Biochemist: The target is an isomerase from Bdellovibrio, possibly a single domain of it: MKTKNESIRTKAQETFEKHLEYLSTGNISAWMALWNEGGVLEFPFGLKEYPAQVSGNEAIHEYIRHFPNYLKIEFTKPTYHLTEDPNLVIAEFKGFGKMVTNGRPYNQTYISVVKTTNGKIDTYKDFWNPLVLQTALGENNKYDGATANM

The starting minibinder is: SELKFESEEERRRVKEEVERAISVLDKMVLNLMLSGKAKIKIGGEWVYLTDDEAKEMIEVLKELYKILKEIEAQ

Predicted complex (target, then binder):
């Protein structure tokens, strides 16, 4: 018999694993259904010239809807770091993918810090390695902070 | 179809043109990855693309990479 906290934690981790599955399969409608109202997606290691976060479920949908058109990716089973808050998911995992546009590998290491309520996502801090972008893009358009201004 | 060039100078010139086009469209993909917005810079100004236009440009970019690979195989 699971405790109340164990049940909450299991539900939060199941939602996190569905998030990975739906991105791997390109099921954006199902992915959007994982969010509570007023969701916030954050990029703490994001590049200075780009938004550090996307707020609101309409904006999150606008952000993610092109994902399957440029990236095909599969994820490893997460390693979870448990906290006293069963709604808080901290997960380490890797992604192994290909850019749809050029076939180059996109092999990424992630830490995600995800707050949930009732098995749905409230906030998602998406930590990833921005240097991996240079490997995924062709040599003709390498990221350069000096040339990436608005 | 098979690419043929009359000279190394012609091959180099065409390669440079293809690379310039790729550079513009790779920037669009970078913008999609980092912001979710499909935009390209033309004449110093940002032009925002519709969802359909972005999909079309992704297909054009895929084709440009195929052409570049053919040029580099010669």
């Amino acid at each position: 018999m699971k405790t109340k906290n164990e049940s909450i934690r299991t539900k939060a981790q199941e939602t996190f694993e569905k998030h990975l599955e739906y991105l791997s399969t390109g099921n954006i409608s199902a992915w959007m259904a994982l969010w509570n109202e007023g969701g916030v997606l954050e990029f703490p290691f994001g590049l200075k010239e780009y938004p550090a976060q996307v707020s609101g479920n309409e904006a999150i949908h606008e952000y993610i809807r092109h994902f399957p058109n440029y990236l095909k990716i599969e994820f490893t089973k997460p390693t979870y770091h448990l906290t006293e808050d069963p709604n808080l998911v901290i997960a380490e995992f890797k992604g192994f993918g290909k850019m749809v546009t050029n076939g180059r590998p996109y092999n990424q290491t992630y830490i995600s810090v995800v707050k949930t309520t009732n098995g749905k996502i409230d906030t998602y801090k998406d930590f990833w390695n921005p240097l991996v972008l240079q490997t995924a893009l062709g040599e003709n358009n390498k990221y350069d902070g000096a040339t990436a201004n608005m | 179809s098979e690419l043929k060039f009359e000279s190394e100078e012609e091959r180099r010139r065409v390669k440079e043109e293809v690379e310039r086009a790729i550079s513009v469209l790779d920037k669009m993909v970078l913008n999609l990855m980092l912001s979710g917005k499909a935009k390209i810079k033309i004449g110093g100004e940002w032009v925002y693309l519709t969802d359909d236009e972005a999909k079309e440009m992704i297909e054009v970019l895929k084709e440009l990479y195929k052409i570049l690979k053919e040029i580099e195989a010669q």

Structural biologist: Every structure and outcome here is computed, not measured.

Biochemist: Does the binder with K27E, N31S, K39R and K55E bind more tightly or more loosely?

Structural biologist: More tightly, by prediction, so it becomes the parent sequence. Binder R39 gains packing on target Y50, while S31 loses a hydrogen bond to it. E27 and E55 withdraw from target N141 and N69. No single swap can take the credit.

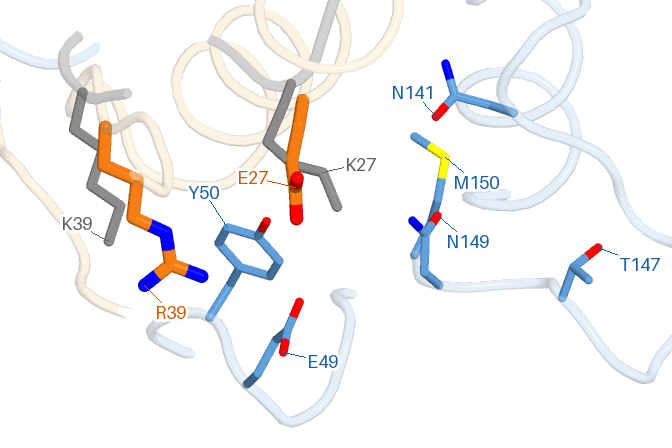
K27E and K39R near target Y50, N141 and N149, with old side chains gray, new ones orange and target residues blue. Only one of the repeated predictions is pictured each time, with dashes for its possible hydrogen bonds; the discussion ignores those that don't recur across predictions.

Biochemist: How does the design with E27Y, L30I, S35T and L61N fare?

Structural biologist: Far worse, computationally. Binder I30 and T35 keep their partners, but the pose shifts and V29 leaves target L137. Both new side chains branch near the backbone, which may suit this helix poorly.

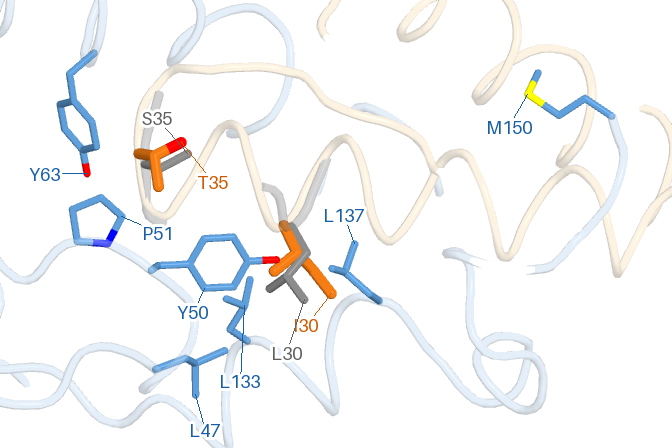
L30I and S35T near target Y50, P51, L133 and L137.

Biochemist: Do S23A, R39L, D51E and A54S raise, lower or preserve binding?

Structural biologist: They lower predicted binding sharply. Binder position 39 lets go of target Y50. The longer E51 keeps the salt bridge to target R65, but loses the hydrogen bond to H66 and approaches E62, a like charge.

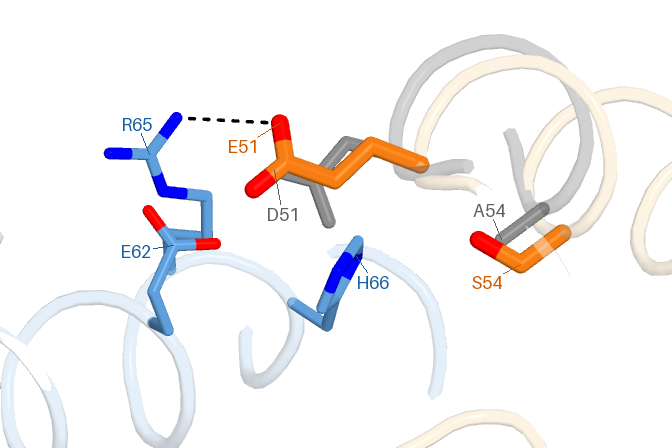
D51E and A54S beside target E62, R65 and H66.

Biochemist: How does binding shift with M33Y and L61P?

Structural biologist: Downward, in the model. Binder Y33 hydrogen-bonds to target Y106 but gives up M99. Proline at 61 loses most contact with target T101 and probably strains the second helix.

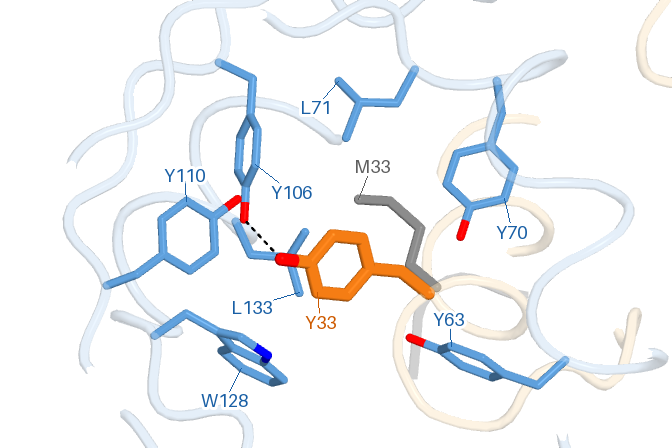
M33Y among target Y63, Y70, Y106 and W128.

Biochemist: Is binding tighter or looser with K37Y, E55D, K62Y and Y65W?

Structural biologist: Much looser, as predicted. Binder D55 gains a salt bridge to target R65 and hydrogen bonds to H66 and N69. However, Y62 loses target V100, and W65 lacks tyrosine's hydrogen bond to the target's G138 backbone, perhaps outweighing those gains.

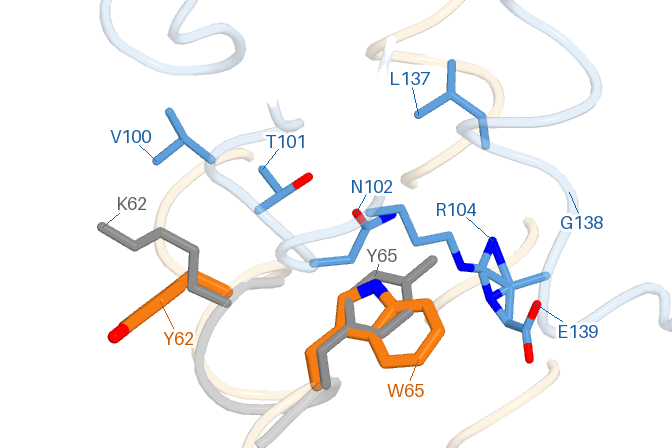
Y65W and K62Y near target V100, T101, N102 and G138.

Biochemist: How do S31T and E55I fare?

Structural biologist: Worse, by prediction. Binder T31 packs more against target Y50, and I55, like the glutamate, only grazes target H66 and N69. Binder S23 leaves target N140, but the contacts offer no clear explanation.

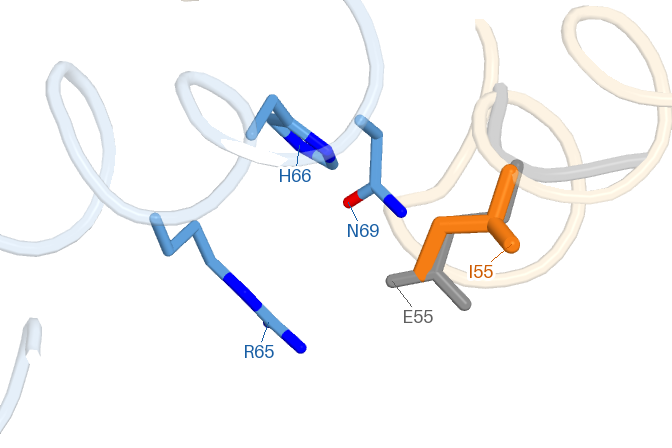
E55I beside target R65, H66 and N69.

Biochemist: What do L34G and K62L do to binding?

Structural biologist: They lower it greatly in the model. Binder L34 fills a hydrophobic pocket of target L47, Y50, W128 and L133, which glycine presumably leaves empty. L62 also retreats from target V100 and T101.

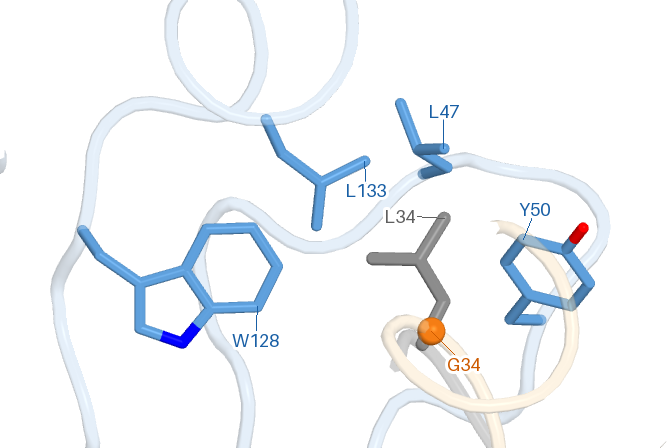
L34G amid target L47, Y50, W128 and L133.

Biochemist: Does binding shift with E19D, L32Q, L34E and R39I?

Structural biologist: Predicted binding drops steeply, and no reliable pose emerges. Binder L32 normally lies against target H66 and Y70, and L34 in the pocket. Polar replacements plausibly suit neither site.

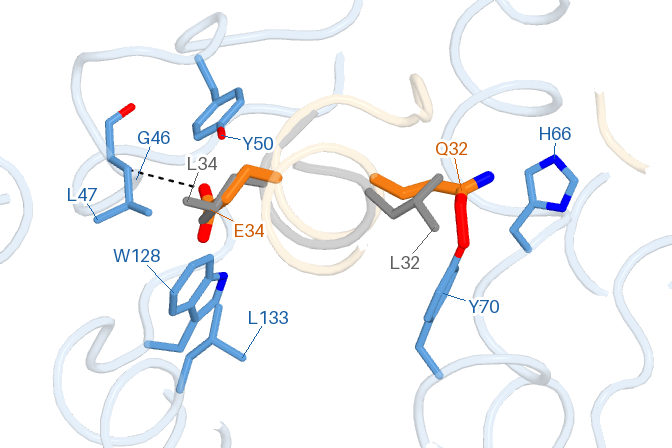
L34E and L32Q near target Y50, H66, Y70 and W128.

Biochemist: Tighter or looser with E19D, D26E, V29I and D51E?

Structural biologist: Far looser, computationally. Binder D19 and E26 lose hydrogen bonds to target N140 and G138. E51 retains its bond to target H66 this time but again nears E62, suggesting repulsion.

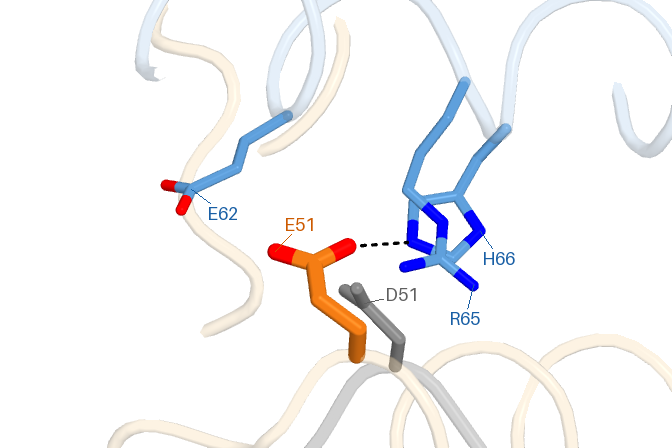
D51E beside target E62, R65 and H66.

Biochemist: How do D26W, L34Y, L61G and Y65F fare?

Structural biologist: Far worse in prediction, with no dependable placement. Tyrosine may be too bulky for the pocket holding binder L34, and F65 lacks the hydroxyl that could bond to target G138.

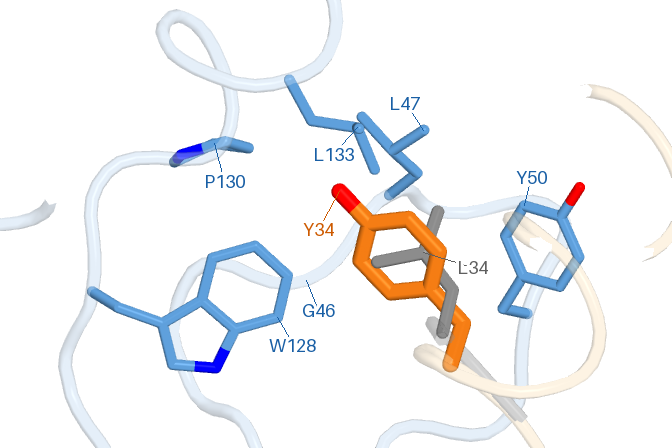
L34Y near target L47, Y50, W128 and L133.

Biochemist: Do L34K and E55R raise or lower binding?

Structural biologist: They lower modelled binding substantially. Binder K34 touches the same pocket residues as leucine, and R55 remains peripheral. The likely cost is burying a charge among hydrophobic side chains.

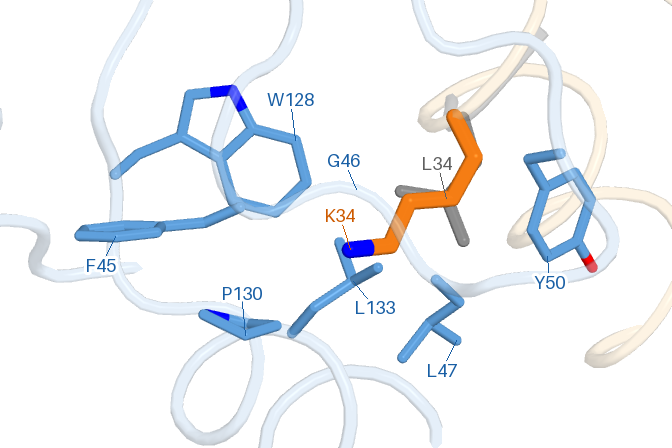
L34K amid target L47, Y50, W128 and L133.

Biochemist: Which way does binding move with D26Y, L32F, L34Y and G36R?

Structural biologist: Far downward, by prediction, and the pose is uncertain. All four add bulk facing the target, including at binder G36, which skims target E62 and Y63. Crowding is a reasonable guess.

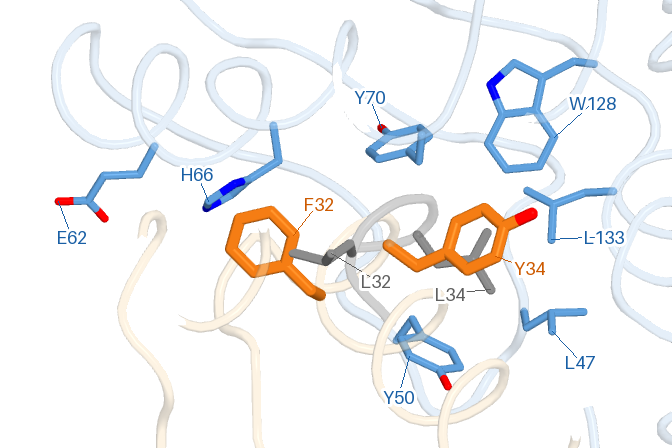
L34Y and L32F laid onto the parent sequence's pose, near target Y50, H66, Y70 and W128.

Biochemist: Is binding tighter or looser with E19L, S23D, L34M and M57F?

Structural biologist: Neither; it is predicted to be about the same, so the parent sequence stays. Binder M34 occupies the pocket, trading target L133 for P130. L19 and D23 lose target N140, and F57 makes no lasting contact.

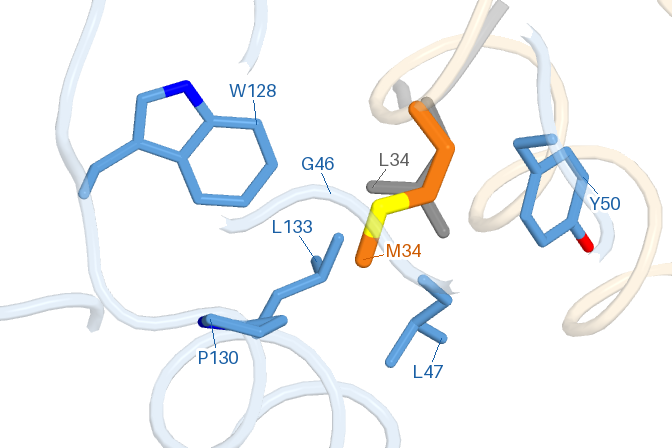
L34M near target L47, W128, P130 and L133.

Biochemist: How do V29L and L34M fare?

Structural biologist: Better, in the model, giving a new parent sequence. Binder L29 keeps target Y70 and L137 and also reaches T101. M34 retains leucine's pocket partners and adds target P130. Longer hydrophobic side chains seem to fill these spaces better, though neither swap appears alone.

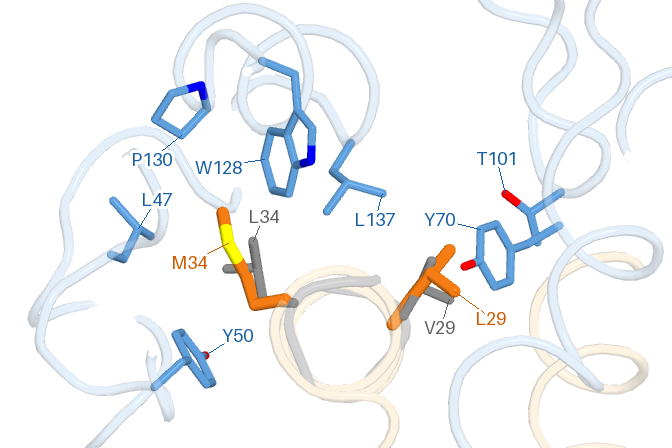
L34M and V29L near target Y70, T101, W128, P130 and L137.

Biochemist: What do L32Y, M33A, R39E and K41T do to binding?

Structural biologist: They lower it drastically in prediction, leaving no trustworthy pose. Alanine probably cannot replace binder M33's packing on target Y70, M99 and L133, and Y32 may crowd target H66.

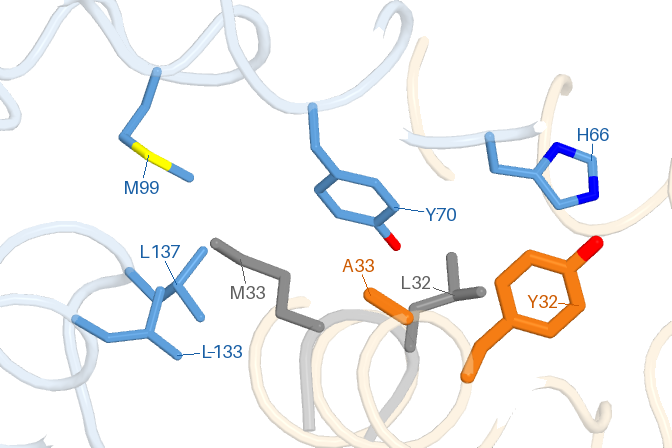
M33A and L32Y near target H66, Y70, M99 and L133.

Biochemist: How does binding shift with M34A and L61N?

Structural biologist: Downward, computationally. Of the pocket residues, binder A34 reaches only target Y50, and N61 hardly meets target T101. Lost hydrophobic packing is the likely cause.

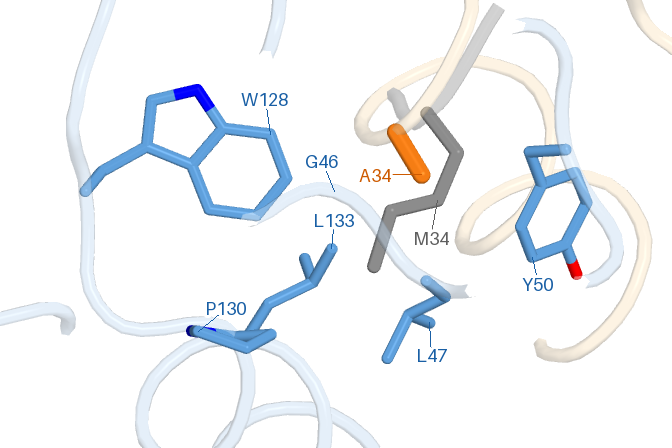
M34A near target L47, Y50, W128 and P130.

Biochemist: Tighter or looser with E16R, E19L, A54T and E55K?

Structural biologist: Tighter, by prediction, and these swaps are kept. Binder T54 packs on target H66, which alanine only brushed, and L30 regains target L133. R16, L19 and the restored K55 make only glancing contacts. Three glutamates disappear, so charge may matter, but no swap is isolated.

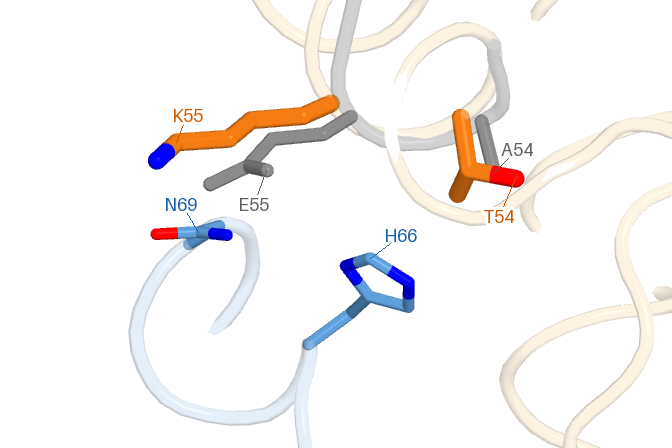
E55K and A54T beside target H66 and N69.

Biochemist: Which design is best overall?

Structural biologist: That last one, predicted to bind far better than the start. It carries E16R, E19L, K27E, V29L, N31S, L34M, K39R and A54T: SELKFESEEERRRVKREVLRAISVLDEMLLSLMMSGKARIKIGGEWVYLTDDETKEMIEVLKELYKILKEIEAQ

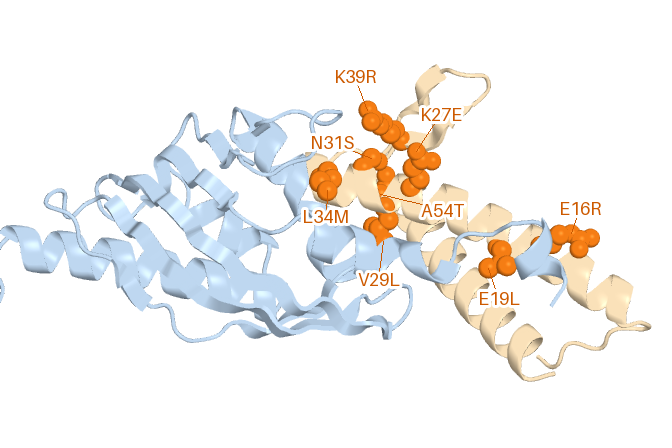
The final complex, target pale blue and binder pale orange, with side chains that differ from the start as orange spheres.

Biochemist: What does this target want from a binder?

Structural biologist: The predictions favor a hydrophobic, nonaromatic stretch on the binder's first helix. That means methionine or leucine at 34 for the pocket around target W128, M33 against target Y70 and M99, and leucines at 29, 30 and 32 covering target L133, L137, Y70 and H66. Binder S31, S35 and R39 border target Y50.

On the second helix, they favor the short acid D51 for target R65 and H66, with T54 alongside. Binder I58 rests on target N69, and L61, K62 and Y65 cover target V100 through N102.

They disfavor charged, tiny or aromatic residues at binder position 34, glutamate at 51, and polar or helix-breaking residues at 61. Since the swaps all come in groups, each preference is an inference.